# Reading a Helical Binding Site: Ile20 and Its Acidic Neighbours

The residue to look at first is an isoleucine. It sits on a helix of the target, a greasy patch with acidic side chains on either side, so a binder here has to satisfy oil and charge at once. The target is an antibiotic biosynthesis monooxygenase from Bacteroidota, possibly one domain of a longer protein.

Target sequence: MILRLVKMHFRAEETADFLIYFETIKAQIEKMPGIISLKLYQDEKDPNVLFTHSTWLNQSSLDNYRQSETFGKIWPNTKELFASEPMAWSLKLK

The binder is a minibinder of 65 residues, and this is the first baseline.

Starting binder sequence: FTPEEIEQFEKEYAIAFEKTRKLLKDLEAGKLGEVPKSELDAYLKLMKEIRAKRRRIEAYLESLQ

Predicted structure:
């Protein structure tokens, strides 16, 4: 099982756009083969910092998503809203 | 860009911002799923166009410095 965390820092005027956008795409990601869960978190101190928390059966399922047409549309639309470069981790349960 | 074009853009931006506020209220109330997908898609397309035009106007204004 793989946990994927993505930390995103949005320009203040663009955070609302992402919150609304995520609701339009959440179901599409949740239908991807091998996904277990998908959640969005907002930092308690900085409302423009958000984290996606997704869990996947294995690394292959995550890799297939990241190479999919779905990801290919979602990620560019998300990137244009960033104030700074994102950070991401793929973690194994120990 | 002319002053008239910039003023017109500011009016367009204010209208778009009000739609953003409305959609955020629906999101916070758990009602965004009740908004038709086509309306959300149209909103997101509009905001992409608004952001692109704002960046062009900002770059123009900076070039006058």
């Amino acid at each position: 099982m793989i946990l994927r965390l993505v930390k995103m820092h949005f320009r203040a005027e663009e955070t609302a756009d992402f919150l609304i956008y995520f609701e339009t795409i959440k179901a599409q990601i949740e239908k991807m083969p091998g996904i277990i869960s998908l959640k969005l978190y907002q930092d308690e101190k900085d409302p423009n910092v958000l984290f996606t928390h997704s869990t996947w059966l294995n690394q292959s399922s995550l890799d297939n998503y990241r190479q999919s047409e779905t990801f290919g549309k979602i990620w560019p639309n998300t990137k244009e809203l960033f104030a700074s470069e994102p950070m991401a981790w793929s973690l194994k349960l120990k | 860009f002319t002053p008239e074009e910039i003023e017109q853009f500011e009016k367009e931006y204010a209208i778009a911002f009000e739609k953003t506020r409305k959609l955020l209220k629906d999101l916070e109330a758990g009602k965004l799923g009740e908004v038709p997908k086509s309306e959300l898609d149209a909103y997101l397309k509009l905001m992409k166009e608004i952001r692109a035009k704002r960046r062009r106007i900002e770059a123009y204004l900076e070039s006058l410095q």

That isoleucine is the target's Ile20. Near it lie Ala16, Leu19, Tyr21 and Thr24, and the acids Glu13, Glu14, Asp17, Glu23 and Glu80. The binder meets them with two helices and the loop between. Leu23, Leu24 and Leu27 come from helix 1, Leu32 from the loop, and Leu40, Tyr43, Leu44, Met47, Arg51, Arg54 and Arg55 from helix 2.

Structures and outcomes alike are computed: presumably reasonable guesses, but not measurements. Each trial below changes the baseline, meaning the best design so far. Try answering each question before reading on.

## The basic face of helix 2

Claim: the K48H + R51N variant is predicted to be a better binder than the baseline. Agree or disagree? In the baseline, the binder's Arg51 lies against the target's Glu14 and Leu81 and forms salt bridges with Glu14, Asp17 and Glu80. Lys48 only grazes Asn77 and Glu80.

Disagree; it is predicted to bind worse, and the baseline stays. The model settles on no clear pose for the new side chains, so their contacts can't be read. A likely reason is lost charge: asparagine is neutral and cannot replace arginine's salt bridges to three acids.

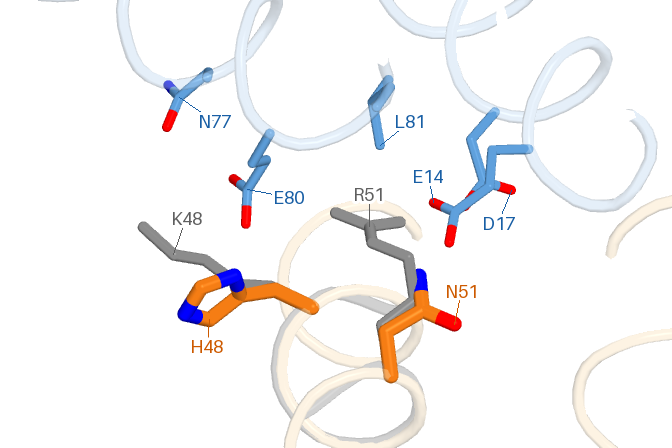
K48H + R51N laid onto the earlier design's pose, near the target's Glu14, Asp17, Asn77, Glu80 and Leu81, with the old side chains gray, the new ones orange and the target's residues blue. Only one of the repeated predictions is pictured each time, with dashes for its possible hydrogen bonds; a bond that most other predictions lack is treated as absent in the text.

## Both helices around Ile20

Can you tell whether the L27I + R55E variant is predicted to be better, worse or the same as the baseline? The binder's Leu27 nestles against the target's Leu19 and Glu23. Arg55 forms a salt bridge with Glu14 and hydrogen-bonds to the backbone of Glu80, though it also sits near the target's Arg11, a like charge.

Worse, by prediction, so the baseline is unchanged. Again the new contacts are unclear. R55E puts a negative charge where a positive one had faced Glu14, which probably hurts, but L27I came along with it and its share is unknown.

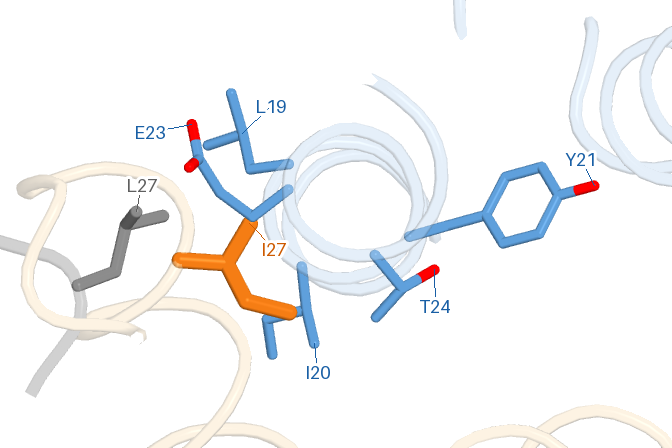
L27I laid onto the earlier design's pose, with the target's Leu19, Ile20, Tyr21, Glu23 and Thr24.

Is the L23M + L24E variant a predicted improvement over the baseline? On the binder's helix 1, Leu23 touches Ile20, while Leu24 reaches Ala16, Leu19 and Ile20.

No, it's a predicted step backward, and the baseline holds. No reliable pose emerges for either new residue. The glutamate is the likelier problem, since it brings a charge to a spot where leucine had greasy neighbours, but the trial does not separate the two mutations.

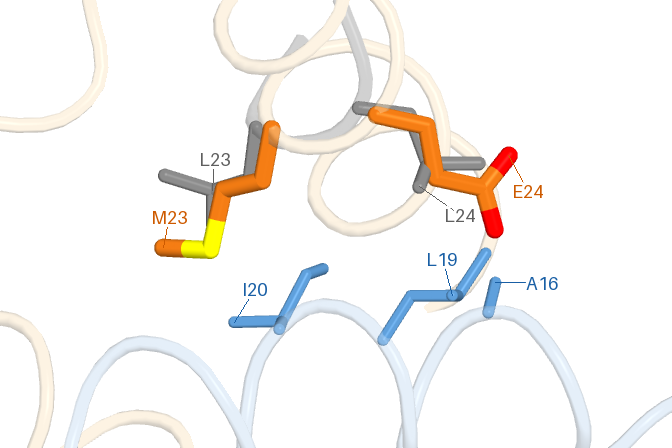
L23M + L24E laid onto the earlier design's pose, with the target's Ala16, Leu19 and Ile20.

Will L24M + L44F let the binder engage the target more strongly, according to the predictions? Leu24 has the contacts just described, and Leu44, on helix 2, lies against the target's Tyr21 and Thr24.

Yes, far more strongly, by prediction, and this variant becomes the new baseline. Met24 keeps all three of leucine's contacts. Phe44 keeps Tyr21 and Thr24 and adds Ile20, which the unchanged Leu27 now touches as well. The larger aromatic ring plausibly covers more of the greasy patch, though the two mutations share the credit.

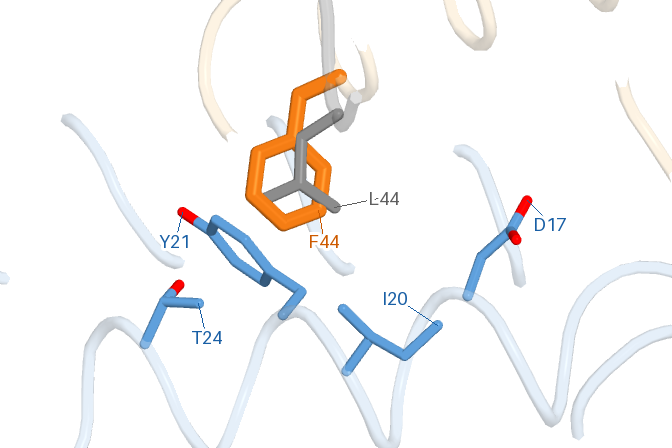
L44F beside the target's Asp17, Ile20, Tyr21 and Thr24.

Claim: the M24I + K48Y variant is predicted to bind better than the baseline. Agree or disagree? Met24 spans Ala16, Leu19 and Ile20. Lys48, better engaged in this baseline than at the start, hydrogen-bonds to Asn77 and forms a salt bridge with Glu80.

Disagree; it is predicted to bind far worse, and the baseline stays. Ile24 no longer reaches Leu19, and Leu27 loses its touch on Ile20. Tyr48 rests against Glu80 but has neither of lysine's polar links. Losing a positive charge beside an acid probably costs something, as may the shorter side chain at 24.

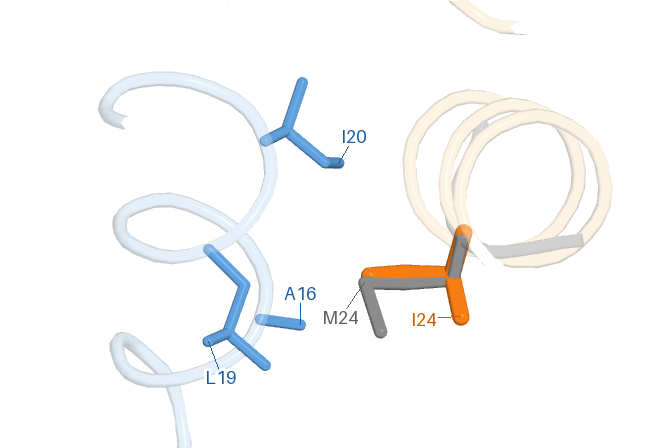
M24I beside the target's Ala16, Leu19 and Ile20.

## The surroundings of Asp17

Is the D41E + M47K variant predicted to be better, worse or the same as the baseline? Asp41 has no steady contact with the target. Met47, on helix 2, lies against the target's Asp17.

Better, by prediction, and it becomes the new baseline. Lys47 still rests against Asp17 and now forms a salt bridge with it, while Tyr43 also comes to lie against that aspartate. Glu41 still touches nothing steadily. The natural inference is that a positive charge suits Asp17 better than methionine's neutral chain, although D41E was never tested alone.

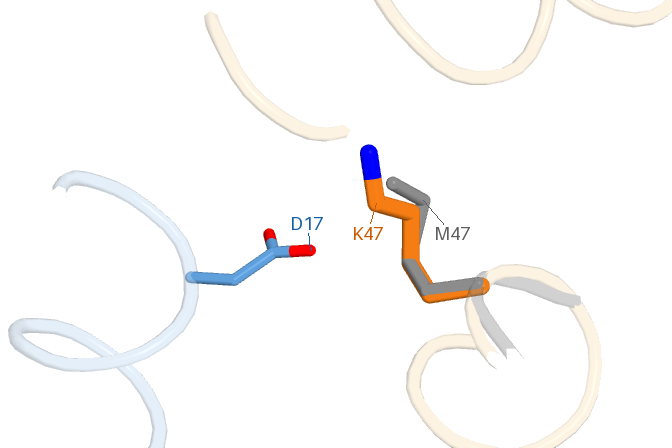
M47K beside the target's Asp17.

Is the Y43R + R54K variant a predicted improvement over the baseline? Tyr43 hydrogen-bonds to Asp17 and lies against it. Arg54, further along helix 2, packs against the target's Glu13 and forms a salt bridge with it.

No, it's a large step backward in the predictions, and the baseline stays. Arg43 does gain a salt bridge with Asp17, and Thr20 picks up a hydrogen bond to Asp17 and a contact with Ala16. But Lys54 hardly meets Glu13, and Phe44 leaves Ile20 and Thr24 for Asn77. The new charge pair apparently does not make up for the lost aromatic ring and the weakened contacts elsewhere.

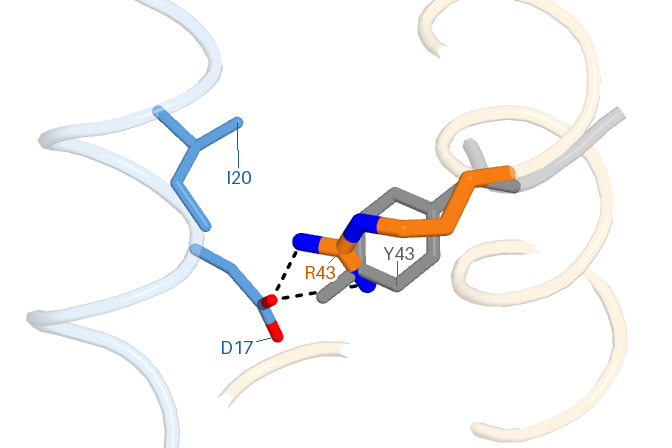
Y43R beside the target's Asp17 and Ile20.

Will Y43F + Y60F let the binder engage the target more strongly, as far as the predictions go? Tyr43 has the same hydrogen bond and contact with Asp17. Tyr60 has no steady contact with the target.

No, about as strongly, by prediction, so the baseline is kept. Phe43 gives up the hydrogen bond and leans on Ile20 instead, while Thr20 gains a hydrogen bond to Asp17. Phe60 remains without steady contact. The ring at position 43 seems to matter more than its hydroxyl group.

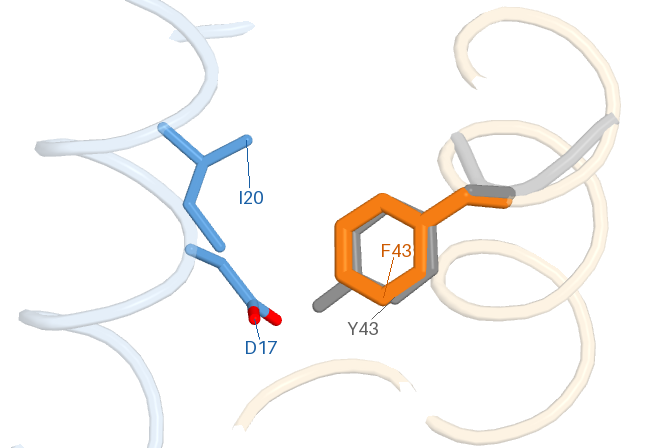
Y43F beside the target's Asp17 and Ile20.

## From helix 1 through the loop to helix 2

Claim: the L23E + L27Q variant is predicted to be a better binder than the baseline. Agree or disagree? Leu23 touches Ile20, and Leu27 now lies against Leu19, Ile20 and Glu23.

Disagree; it is predicted to bind far worse, and the baseline stands. The model gives no trustworthy placement for the new residues. Both mutations put polar groups where leucines had covered Ile20, and that loss of greasy contact is the probable cause.

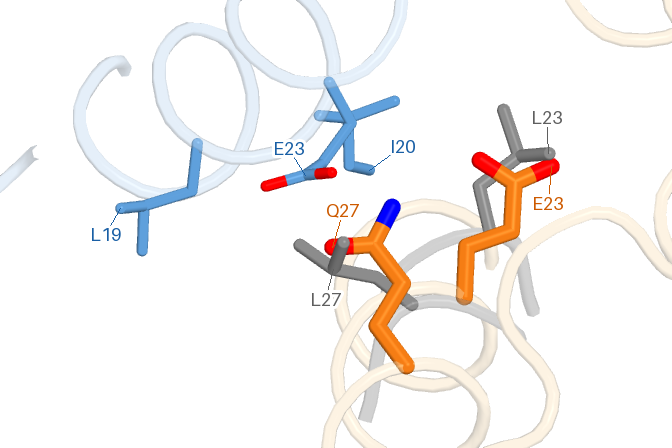
L23E + L27Q beside the target's Leu19, Ile20 and Glu23.

Can you say whether the K47Y + K48H variant is predicted to be better, worse or the same? Lys47 pairs with Asp17. Lys48 hydrogen-bonds to Asn77 and pairs with Glu80.

Far worse, by prediction; the baseline is unchanged. The new contacts cannot be read. Tyrosine is neutral and histidine is mostly so near neutral pH, so both salt bridges are probably weakened or lost.

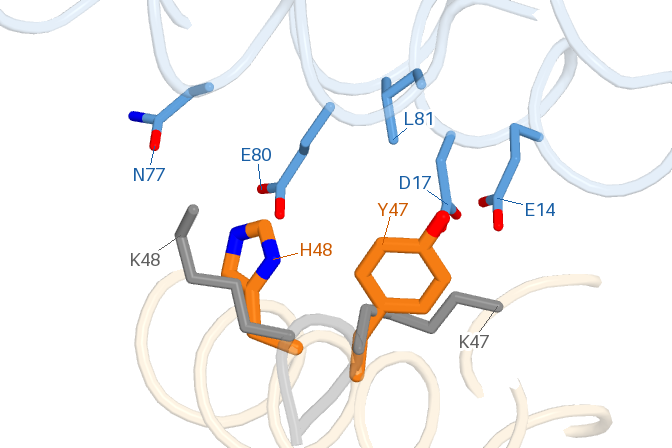
K47Y + K48H laid onto the earlier design's pose, with the target's Glu14, Asp17, Asn77, Glu80 and Leu81.

Is the L32R + L40M variant a predicted improvement over the baseline? Leu32, in the loop, lies against Ile20 and Glu23, and Leu40, early in helix 2, against Thr24.

No, it's a predicted step backward, and a large one. The baseline stays. With no clear pose, the contacts don't explain why. Arginine might have been expected to pair with Glu23, but any such gain evidently fails to pay for the two lost leucines.

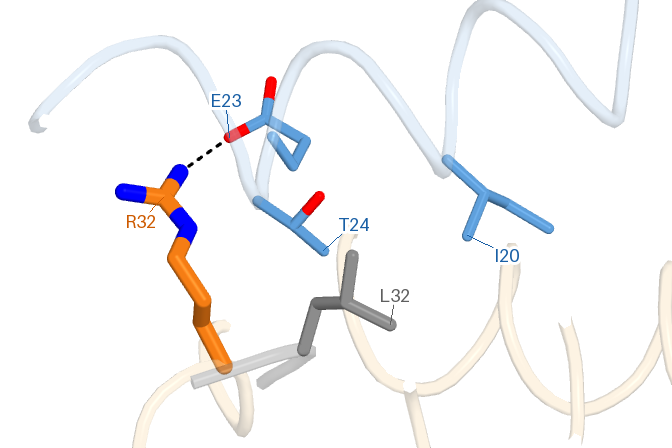
L32R beside the target's Ile20, Glu23 and Thr24.

## Tyr43 and Lys48 together

Will Y43S + K48R let the binder engage the target more strongly, by prediction? Tyr43 holds Asp17 through a hydrogen bond and direct contact, and Lys48 links to Asn77 and Glu80.

No, far less strongly, the predictions say, and the baseline is kept. Neither new side chain is confidently placed. Arginine keeps the positive charge, so the likelier loss is at position 43, where small serine replaces a broad ring.

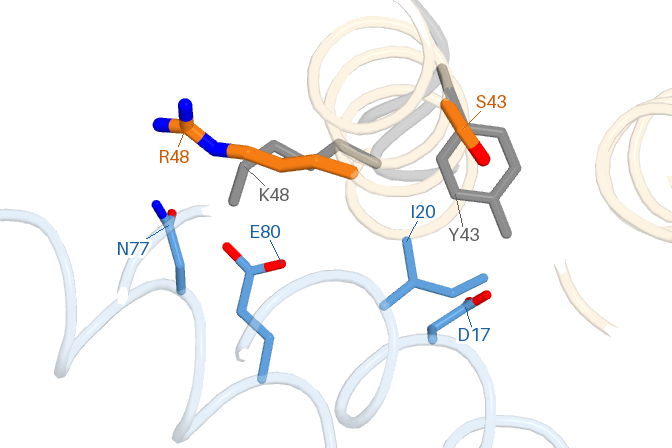
Y43S + K48R beside the target's Asp17, Ile20, Asn77 and Glu80.

Claim: the Y43I + K48T variant is predicted to beat the baseline. Agree or disagree? The same two residues change, with the same contacts at stake.

Disagree; it is predicted to bind worse, though the drop is not among the largest. The baseline remains. Ile43 has no steady contact, and Thr48 only brushes Glu80. Thr20 gains a hydrogen bond to Asp17, but Arg54 no longer lies against Glu13, and Arg51 sits near the target's Arg11, a like charge. Losing both the ring and the lysine's charge is a reasonable explanation.

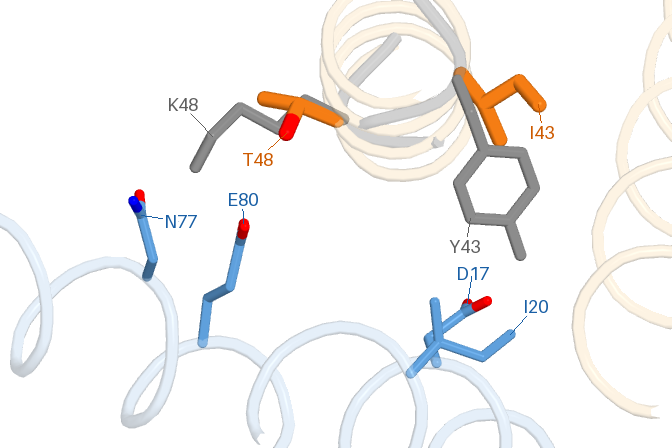
Y43I + K48T beside the target's Asp17, Ile20, Asn77 and Glu80.

## The inner face of helix 1

Is the T20Y + L27W variant predicted to be better, worse or the same as the baseline? Thr20 just grazes Ala16, Asp17 and Ile20, while Leu27 touches Leu19, Ile20 and Glu23.

Far worse, by prediction, and the baseline stays. No dependable pose appears. Both mutations add a bulky ring, and perhaps there is too little room for one or both.

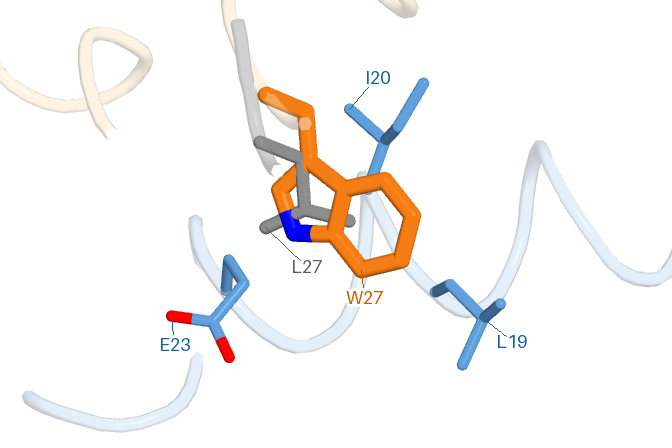
L27W beside the target's Leu19, Ile20 and Glu23.

Is the L23F + L27N variant a predicted improvement over the baseline? Leu23 covers Ile20, and Leu27 has its three contacts as before.

No, it's a predicted step backward, again a large one, so the baseline is unchanged. Phe23 still meets Ile20, but Asn27 keeps only Glu23 and loses Leu19 and Ile20. Asparagine, shorter in reach and polar, is probably a poor match for those greasy neighbours.

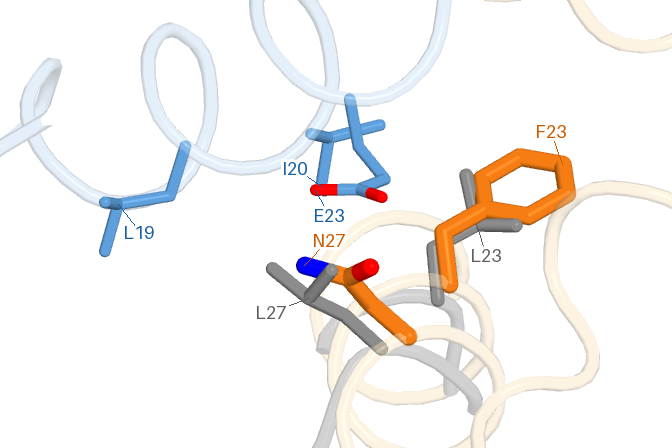
L23F + L27N beside the target's Leu19, Ile20 and Glu23.

## The arginines facing Glu13, Glu14 and Glu80

Will Y43T + R54Y let the binder engage the target more strongly, in the predictions? Tyr43 contacts and hydrogen-bonds to Asp17, and Arg54 contacts and pairs with Glu13.

No, far less strongly, by prediction, and the baseline holds. The new contacts are uncertain. One mutation removes a ring and the other a positive charge facing an acid; either loss could matter, and the trial cannot rank them.

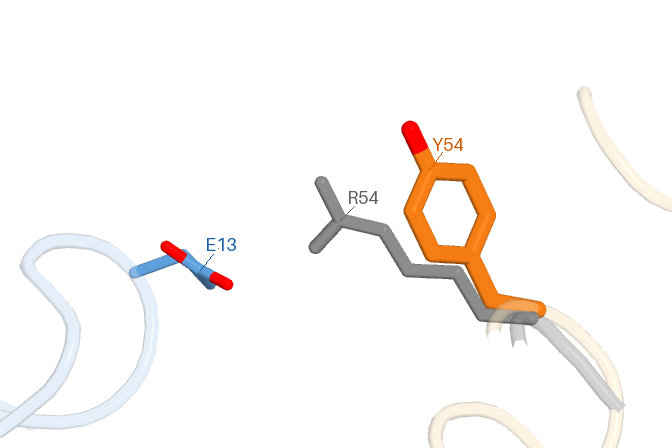
R54Y laid onto the earlier design's pose, with the target's Glu13.

Claim: the L32M + R51P variant is predicted to be a better binder than the baseline. Agree or disagree? Leu32 lies against Ile20 and Glu23. Arg51 contacts Glu14 and Leu81 and forms salt bridges with Glu14, Asp17 and Glu80.

Disagree; it is predicted to bind far worse, and the baseline stays. No clear pose is available. Proline tends to break or kink a helix and carries no charge, so R51P is the likelier culprit.

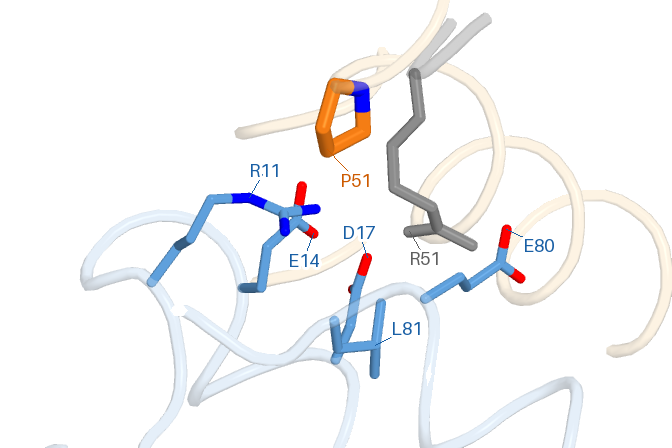
R51P laid onto the earlier design's pose, with the target's Arg11, Glu14, Asp17, Glu80 and Leu81.

## The assembled interface

The best design overall is the baseline set by D41E + M47K, which also carries L24M + L44F. It is predicted to bind far better than the starting binder.

Final binder sequence: FTPEEIEQFEKEYAIAFEKTRKLMKDLEAGKLGEVPKSELEAYFKLKKEIRAKRRRIEAYLESLQ

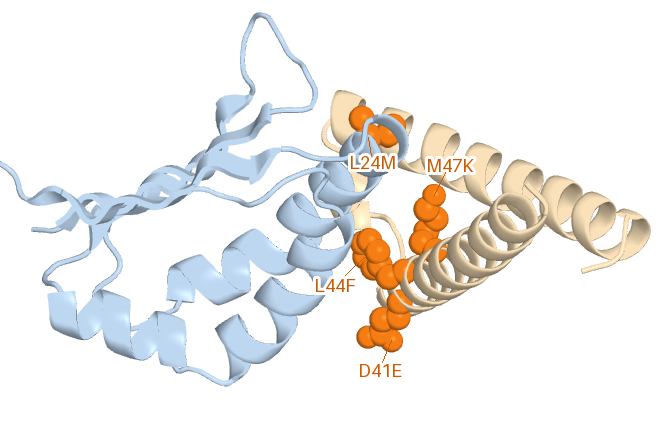
The whole final complex, with the target in pale blue, the binder in pale orange and the side chains that differ from the start as orange spheres.

## What this target wants from a binder

The predictions favor a greasy centre with a positively charged flank. Around Ile20, they favor leucine at binder positions 23 and 27, methionine at 24 and phenylalanine at 44. Every replacement tried at 23 or 27 was predicted to do worse, whether polar, bulky or only slightly different, but always alongside a second mutation. Leu32 and Leu40 also look worth keeping, on thinner evidence.

Position 43 appears to need an aromatic ring: phenylalanine was predicted to match tyrosine, while arginine, serine, isoleucine and threonine all came with losses. The hydrogen bond to Asp17 looks dispensable.

Against the acids, the predictions favor lysine at 47 for Asp17, lysine at 48 for Asn77 and Glu80, arginine at 51 for Glu14, Asp17 and Glu80, and arginine at 54 for Glu13. Charge alone may not suffice, since R54K and K48R both appeared in losing pairs, though their partners may be to blame. What to avoid, then, is polar or acidic groups over Ile20, neutral or acidic replacements facing the target's acids, and proline within helix 2. Because mutations came in pairs, each of these lessons would be firmer after testing the changes one at a time.